# Fitting a minibinder to an N-acetyltransferase domain

The chemical problem at this site was to cover a surface that mixed charged side chains, aromatic rings and exposed backbone. The target was an N-acetyltransferase domain-containing protein, and the binder was a 71-residue miniprotein. All structures and binding outcomes here came from computation, and none was measured.

Target sequence: MTIAIRSARREDVAAIVAMLADDHLGRARERVEEPLPESYYAAFEAISRDANITLVVAEEARRVVGSLQLCILPGLSSRGASRALVEDVRVATDRRSRGIGEQLLHWAIGEARSRSCNLIELMTHQSRTDAQRFYERLGFAKSHFGMVMRF

Starting binder: DDDEEWTIIDFREIEVEGKKFRVFIERKKNSPNPELRVVVFERFPDGATVYIGPFKSLEEALREILEVVKR

The predicted pose of the binder on its target:
């Protein structure tokens, strides 16, 4: 069926968080409960106010089936070119292998190109080998190290 | 199966009869012969983006775009 990629709304937050929690890494990190913790809605409002951040969902038959966050990062390097950063790409577990992730990434790449970013980047956990192959297939290179410090 | 591995090598935004499209040119990854496809999305004024499909050539993609604008 037709997939539409559109800006996320407040009512999408619960579905997005459910998708974030629907894997082994996310299950330990997220708190999916009723009512959903207010911190998720506060984060959504912060995202909505930031002109450099766009949170989108993929919608099929009025159901949220995927999500992606895109950040445009101004900077001085490369003669003042902006960079694009992709965060939190998720697809509903029962809708995988239908090209939804590919459509989300096409959206993100198109947006980065439309905004004249000189590159688009992301980080994916070392254990997510299927995701690594997926991104490489689209043209991403594993050319850098991700350095993470947790507090 | 190298069959579903396509790398984006070019991107264009076009407008046809007031409708906006994003067009990606993609090359089959790790293929000994050059093989391309064209992936098209329509962009709506409200910001929504809808997948139209992959095509074997720019000519086929343009043919479908022209059908979309007739609707």
């Amino acid at each position: 069926m037709t997939i539409a990629i559109r800006s996320a709304r407040r009512e999408d937050v619960a579905a997005i968080v459910a998708m974030l929690a629907d894997d082994h890494l996310g299950r330990a990190r997220e708190r999916v409960e009723e009512p959903l913790p207010e911190s998720y809605y506060a984060a959504f409002e912060a995202i909505s106010r930031d002109a450099n951040i766009t949170l989108v969902v993929a919608e099929e038959a009025r159901r949220v089936v995927g999500s992606l966050q895109l950040c445009i990062l101004p900077g001085l390097s490369s003669r003042g070119a902006s960079r694009a950063l992709v965060e939190d790409v998720r697809v509903a577990t029962d809708r995988r292998s239908r090209g939804i992730g590919e459509q989300l990434l096409h959206w993100a790449i198109g947006e980065a190109r439309s905004r004249s970013c000189n590159l688009i980047e992301l980080m994916t956990h070392q254990s997510r080998t299927d995701a690594q192959r997926f991104y490489e297939r689209l043209g991403f290179a594993k050319s850098h190290f991700g350095m993470v410090m947790r507090f | 199966d190298d069959d579903e591995e396509w790398t984006i090598i070019d991107f264009r935004e076009i407008e046809v009869e007031g409708k906006k499209f994003r067009v990606f040119i993609e090359r089959k990854k790790n293929s000994p012969n050059p093989e391309l496809r064209v992936v098209v999305f329509e962009r709506f004024p409200d910001g929504a983006t809808v997948y139209i499909g992959p095509f074997k050539s720019l000519e086929e993609a343009l043919r479908e775009i022209l059908e979309v604008v007739k609707r």

The binder laid four strands against a target helix bearing Glu102, Gln103, His106, Trp107, Gly110, Glu111 and Arg113. Its fourth strand also ran alongside the target's first, while its N-terminal region reached target Arg137. Every change was made in the binder and compared with the parent sequence, meaning the best design up to that step.

## Lys29Arg

Binder Lys29, in a loop, only grazed target Glu136 and Arg137. Introduced into the parent sequence, Lys29Arg produced no net change in predicted binding. The arginine hydrogen-bonded to the backbone of Glu136, but this peripheral bond apparently added little, and the change was not kept.

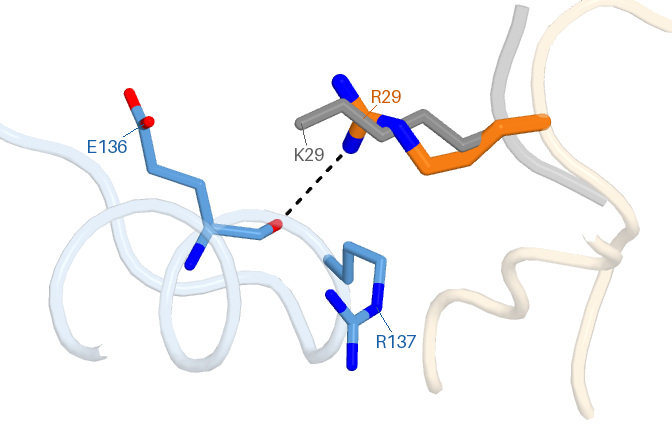
Lys29Arg beside target Glu136 and Arg137, with the old side chain gray, the new one orange and the target's residues blue. Dashes in these pictures mark polar contacts in a single prediction; the description keeps to bonds found in a majority of the models.

## Ala48Ser

Binder Ala48, on the fourth strand, brushed target Ile5. Under Ala48Ser, the computed affinity did not move appreciably. Serine packed against target Arg6, while binder Thr49 lost its contact with target Trp107. The two effects may have cancelled, and alanine stayed.

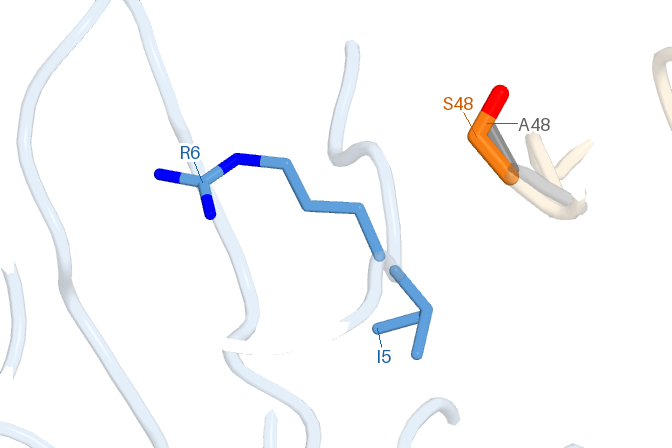
Ala48Ser with target Ile5 and Arg6.

## Phe41Tyr

Binder Phe41, on the third strand, rested against target Gln103 and His106. Phe41Tyr strengthened predicted binding and entered the parent sequence. Tyrosine preserved both contacts and added a hydrogen bond to His106, although binder Phe24 slipped off target Gly110. The likely advantage was that a ring already seated beside the imidazole could now offer it a hydroxyl without giving up its packing.

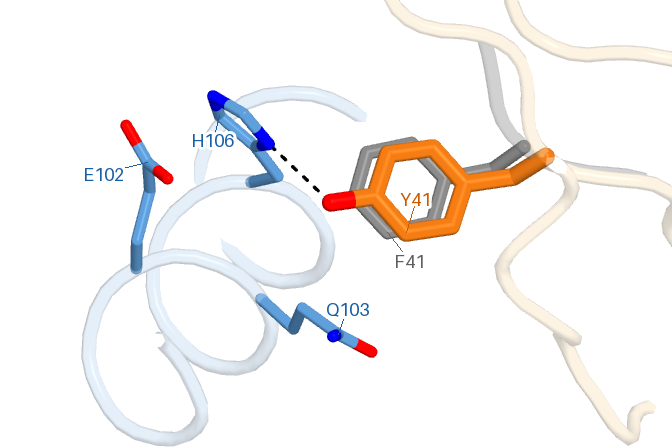
Phe41Tyr with target Glu102, Gln103 and His106.

## Lys29Arg with Tyr41 in place

In the new parent sequence, binder Lys29 still lay at the fringe of target Glu136 and Arg137. The computed verdict on Lys29Arg was that it was inconsequential. Arginine again bonded to the Glu136 backbone and now also leaned on Arg137, but contacts at this edge seemed to count for little. Lysine was retained.

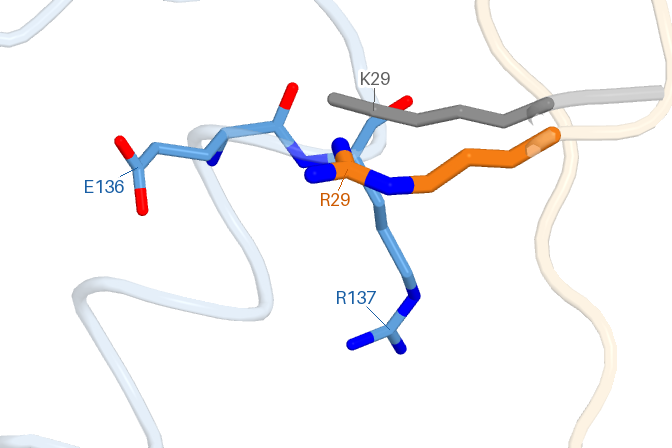
Lys29Arg near target Glu136 and Arg137.

## Arg22Trp

Binder Arg22, on the second strand, lay over target Gly110 and formed a salt bridge with Glu111. In the prediction, Arg22Trp appeared to help binding, and it was carried forward. The indole spread across target Trp107, Gly110 and Glu111. Elsewhere, the backbone of binder Gly47 gained a hydrogen bond to Trp107, and binder Ala48 settled against target Arg6. Glycine leaves a bare patch on a helix, and a flat ring probably covered it well enough to outweigh the lost salt bridge.

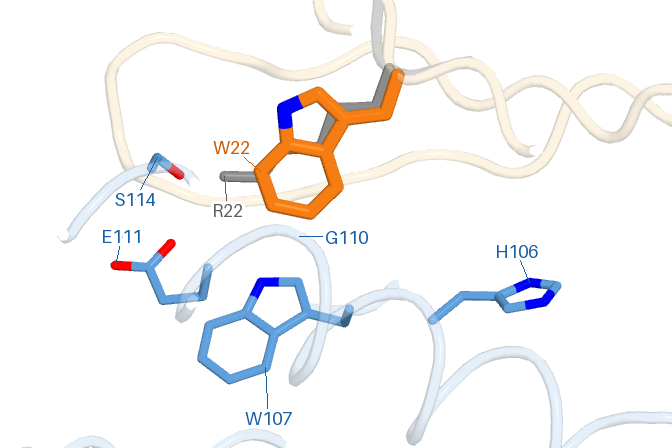
Arg22Trp with target His106, Trp107, Gly110, Glu111 and Ser114.

## Ile8Gln

Binder Ile8, on the first strand, packed against target His106 and shared a backbone hydrogen bond with Leu138. Placed in the parent sequence, Ile8Gln produced a loss in predicted binding and was discarded. Glutamine made only glancing contact with target Ile109 and Leu138, and binder Thr7 lost its hydrogen bond to the backbone of target Arg137. The branched, nonpolar isoleucine had probably held this stretch where its hydrogen bonds could form.

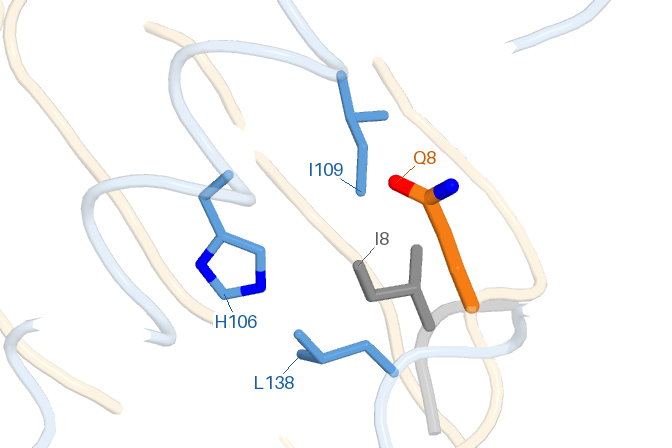
Ile8Gln with target His106, Ile109 and Leu138.

## Trp22His

Binder Trp22 covered target Trp107, Gly110 and Glu111. With Trp22His, the modelled affinity stayed about level. Histidine kept only the packing on Gly110, but both it and binder Glu13 formed hydrogen bonds to target Ser114. This suggested that a smaller ring over the glycine could serve, with polar contacts making up for lost area. Tryptophan remained.

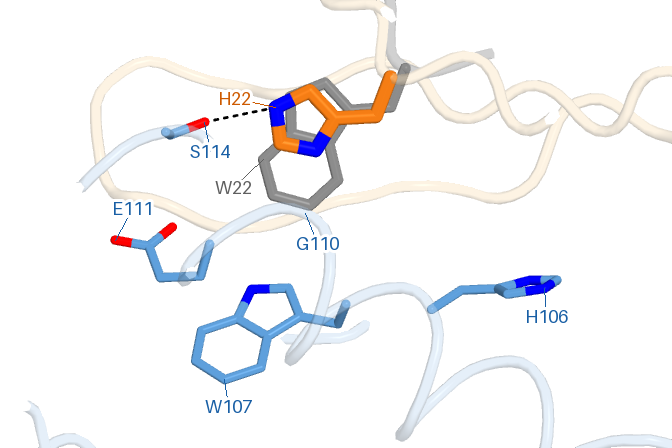
Trp22His with target His106, Trp107, Gly110, Glu111 and Ser114.

## Phe11Met

Binder Phe11, on the first strand, lay against target Gly110 and Arg113. Phe11Met left predicted binding essentially unchanged and was not adopted. Methionine reached the same residues, so nonpolar bulk seemed to matter more here than aromaticity.

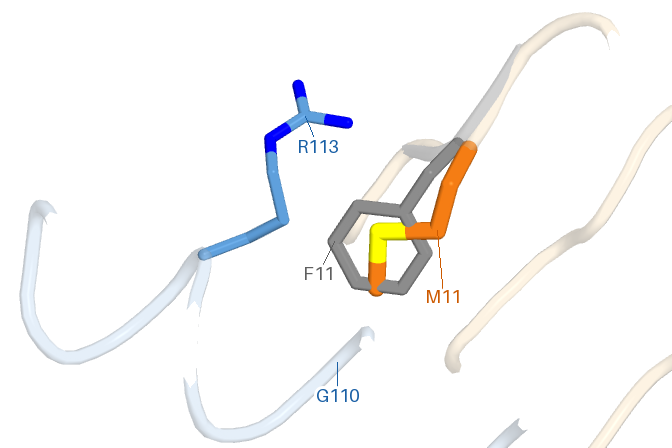
Phe11Met with target Gly110 and Arg113.

## Asp2Asn + Glu5Ile + Tyr41Phe

In the binder's N-terminal loop, Asp2 skimmed target Ser97 and Arg98, and Glu5 packed against Arg137. Binder Tyr41 touched target Gln103 and both packed on and hydrogen-bonded to His106. The three changes together were computed to be strongly detrimental and were rejected.

Asn2 had no steady contact, the binder's new Ile5 still touched Arg137, and Phe41 kept its packing without the hydrogen bond. Binder Phe24 regained target Gly110, but binder Val39 left His106 and Gly47 lost its bond to Trp107. Removing the hydroxyl plausibly contributed, given the earlier Phe41Tyr result, though the size of the loss could not be assigned to any one change.

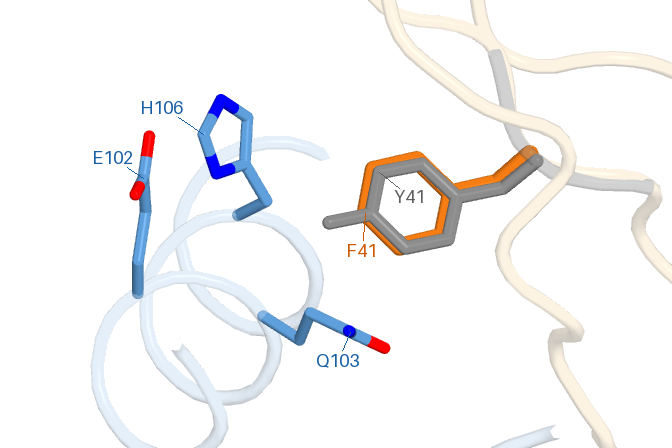
Tyr41Phe with target Glu102, Gln103 and His106.

## Phe24Ser + Tyr41Thr + Ala48Glu

Binder Phe24, on the second strand, packed against target His106 and Ile109. Binder Tyr41 engaged Gln103 and His106, and Ala48 touched target Arg6. This combination appeared to hurt predicted binding severely and was dropped. The complex could no longer be modelled with confidence, so there were no reliable new contacts to read. Stripping two rings from around His106 was a plausible cause, but their effects could not be separated from that of the added glutamate.

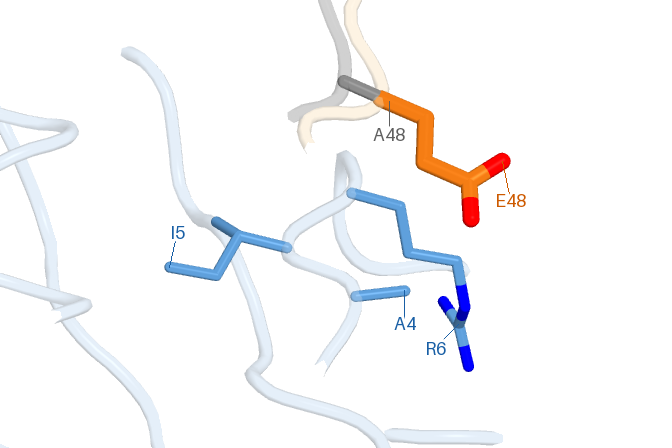
Ala48Glu with target Ala4, Ile5 and Arg6.

## Lys29Arg + Thr49Ile + Tyr51Leu

Binder Lys29 grazed target Glu136 and Arg137. On the fourth strand, Thr49 paired with the backbone of target Ile5 and touched Trp107, while Tyr51 paired with the backbone of target Ile3 and touched Gln103. Introduced together, the changes produced a gain in predicted binding, and all three joined the parent sequence.

Arg29 rested on Arg137. Ile49 kept the backbone bond and packed against both Ile5 and Trp107, while Leu51 held on to Gln103 but lost the bond to Ile3. Isoleucine is branched like threonine but has no hydroxyl, which may have suited its nonpolar neighbours. Since Lys29Arg alone had been neutral, the strand changes were the likelier source of the gain, though neither was tested singly.

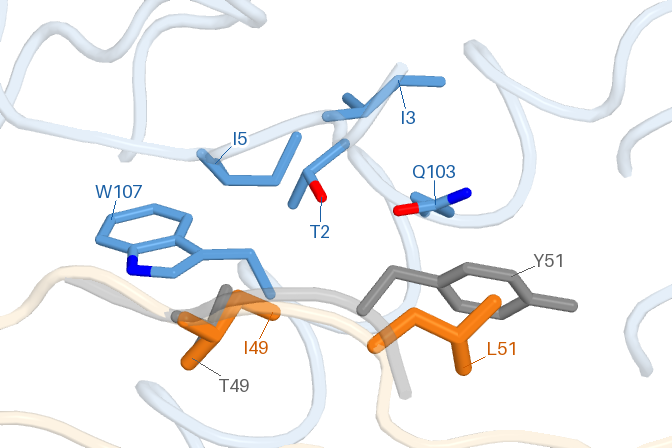
Thr49Ile + Tyr51Leu with target Ile3, Ile5, Gln103 and Trp107.

## Glu4Gly

Binder Glu4, in the N-terminal loop, had no persistent contact with the target. Under Glu4Gly, the predicted affinity held steady. Glycine just brushed target Arg137, apparently too lightly to matter, and the change was not kept.

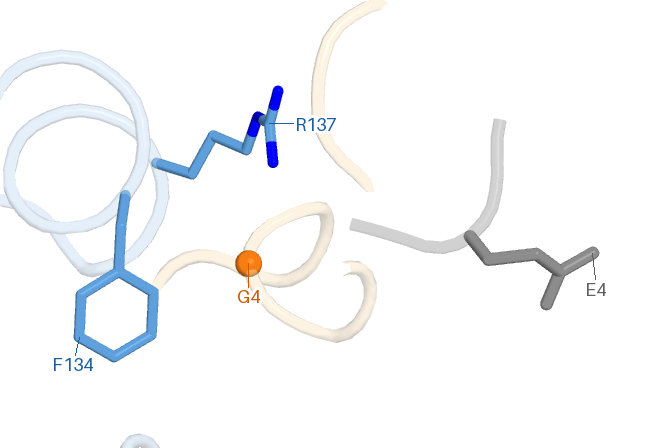
Glu4Gly near target Phe134 and Arg137, with the old binder laid onto the new pose.

## Asp3Ser

The neighbouring binder Asp3 also lacked a steady partner. Asp3Ser left computed binding much as it was. Serine found no partner either, and aspartate stayed.

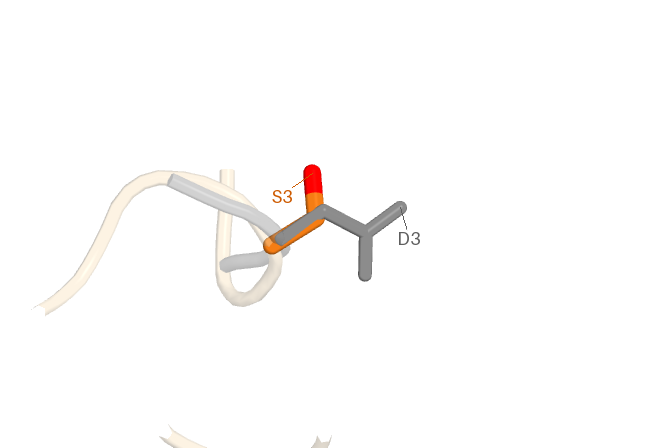
Asp3Ser, with no target residue close enough to be drawn.

## Asp1Ser

Binder Asp1, at the tip of the chain, made no lasting target contact. Asp1Ser was predicted to be inconsequential and was set aside. Serine was equally unengaged, suggesting that this terminal charge contributed little.

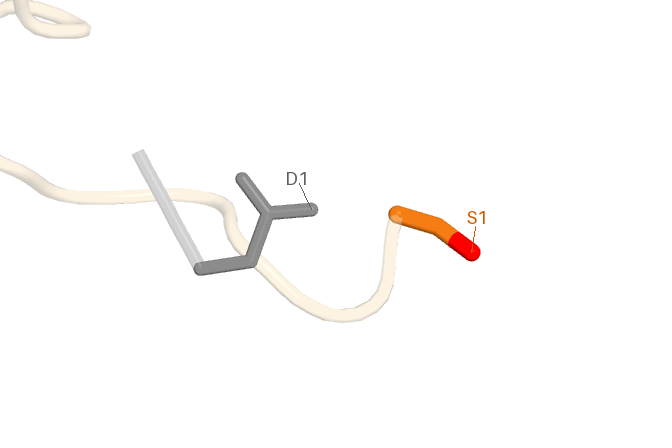
Asp1Ser, with the old binder laid onto the new pose and no target residue near enough to be drawn.

## Ile14Val

Binder Ile14 sat on the first strand without steadily touching the target. Ile14Val looked neutral for binding in the model. Valine likewise stayed clear of the interface, and isoleucine was retained.

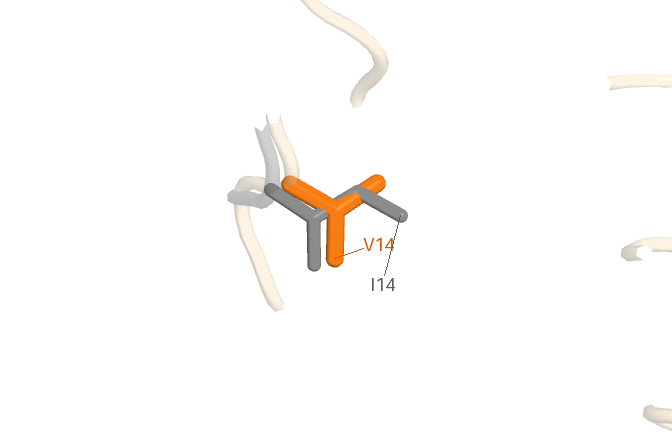
Ile14Val, with no target residue within drawing range.

## Glu5Asn

In this parent sequence, binder Glu5 packed against target Arg137 and formed a salt bridge with it. Introducing Glu5Asn produced no net change in predicted binding and was not pursued. Asparagine scarcely reached Arg137, so the salt bridge seemed dispensable, perhaps because water competes well for charges on an exposed loop.

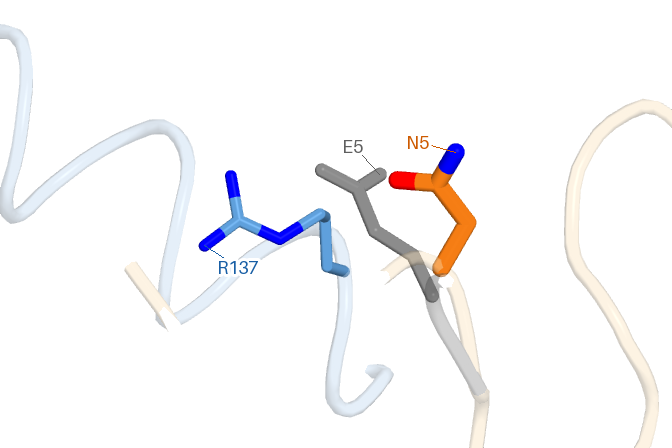
Glu5Asn with target Arg137.

## Glu5Asp

The same binder glutamate, paired with target Arg137, was next shortened with its charge intact. Under Glu5Asp, the expected affinity did not shift appreciably. Aspartate also made only slight contact, again implying that the ion pair mattered little. Glutamate stayed.

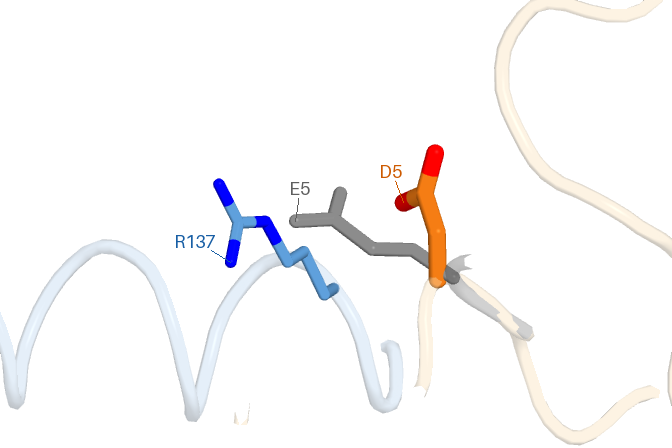
Glu5Asp with target Arg137.

## Arg29Lys

Binder Arg29 leaned on target Arg137. Arg29Lys left modelled binding about the same, and arginine was kept. Lysine made no steady contact, which supported the inference that positions 49 and 51, singly or together, had supplied the earlier gain.

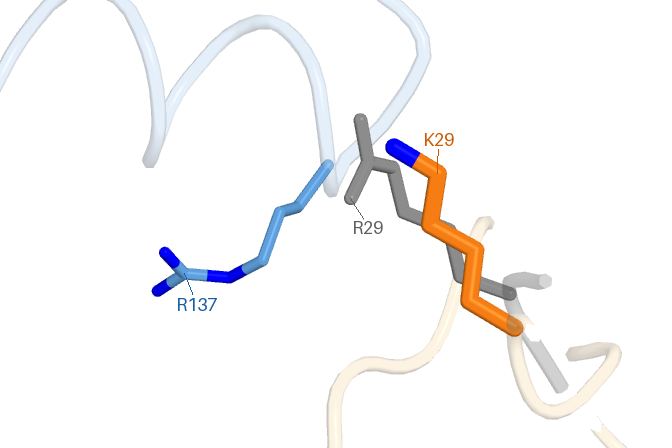
Arg29Lys with target Arg137.

## Phe11Glu

Binder Phe11 still covered target Gly110 and Arg113. Phe11Glu was computed to be detrimental and was rejected. Glutamate packed against Arg113 and formed a salt bridge with it, but no longer touched Gly110. Because methionine had kept that contact and been tolerated, nonpolar cover over the glycine was probably worth more than the new ion pair.

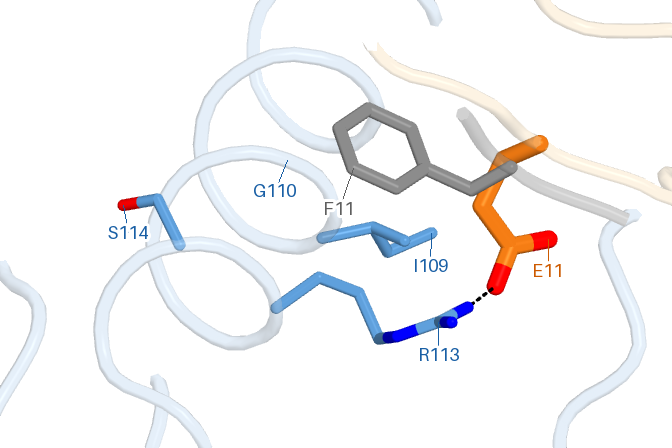
Phe11Glu with target Ile109, Gly110, Arg113 and Ser114.

## The final design

The best design carried Arg22Trp + Lys29Arg + Phe41Tyr + Thr49Ile + Tyr51Leu. Its interface was modelled with confidence, and its predicted binding was far better than that of the starting binder.

Final binder: DDDEEWTIIDFREIEVEGKKFWVFIERKRNSPNPELRVVVYERFPDGAIVLIGPFKSLEEALREILEVVKR

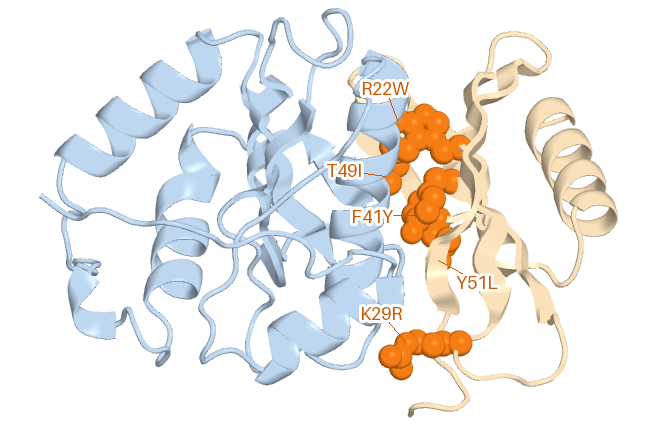
The whole final complex, with the target pale blue, the binder pale orange and the side chains that differ from the start as orange spheres.

## What this target wants from a binder

The predictions favored close packing along the target helix from Gln103 to Arg113. Around target His106, that meant tyrosine at binder position 41 for its ring and hydroxyl, and a nonpolar isoleucine at 8, with Phe24 and Val39 alongside. Over target Gly110, they favored a ring at binder position 22, either tryptophan or histidine, and nonpolar bulk at 11, either phenylalanine or methionine. At the target's first strand they favored binder Ile49 and Leu51 as a pair, with Ile49 joining backbone pairing to packing on target Ile5 and Trp107.

Binder Arg37 and Arg43 formed salt bridges to target Glu102 and Glu111, but their worth went untested. Binder positions 1, 3, 4, 5, 14 and 29 tolerated the single changes tried and offered no predicted gain.

The predictions argued against glutamine at binder position 8, glutamate at 11, and combinations that removed Tyr41 along with other contacts. At both sites over target Gly110, they favored covering the helix over making a salt bridge.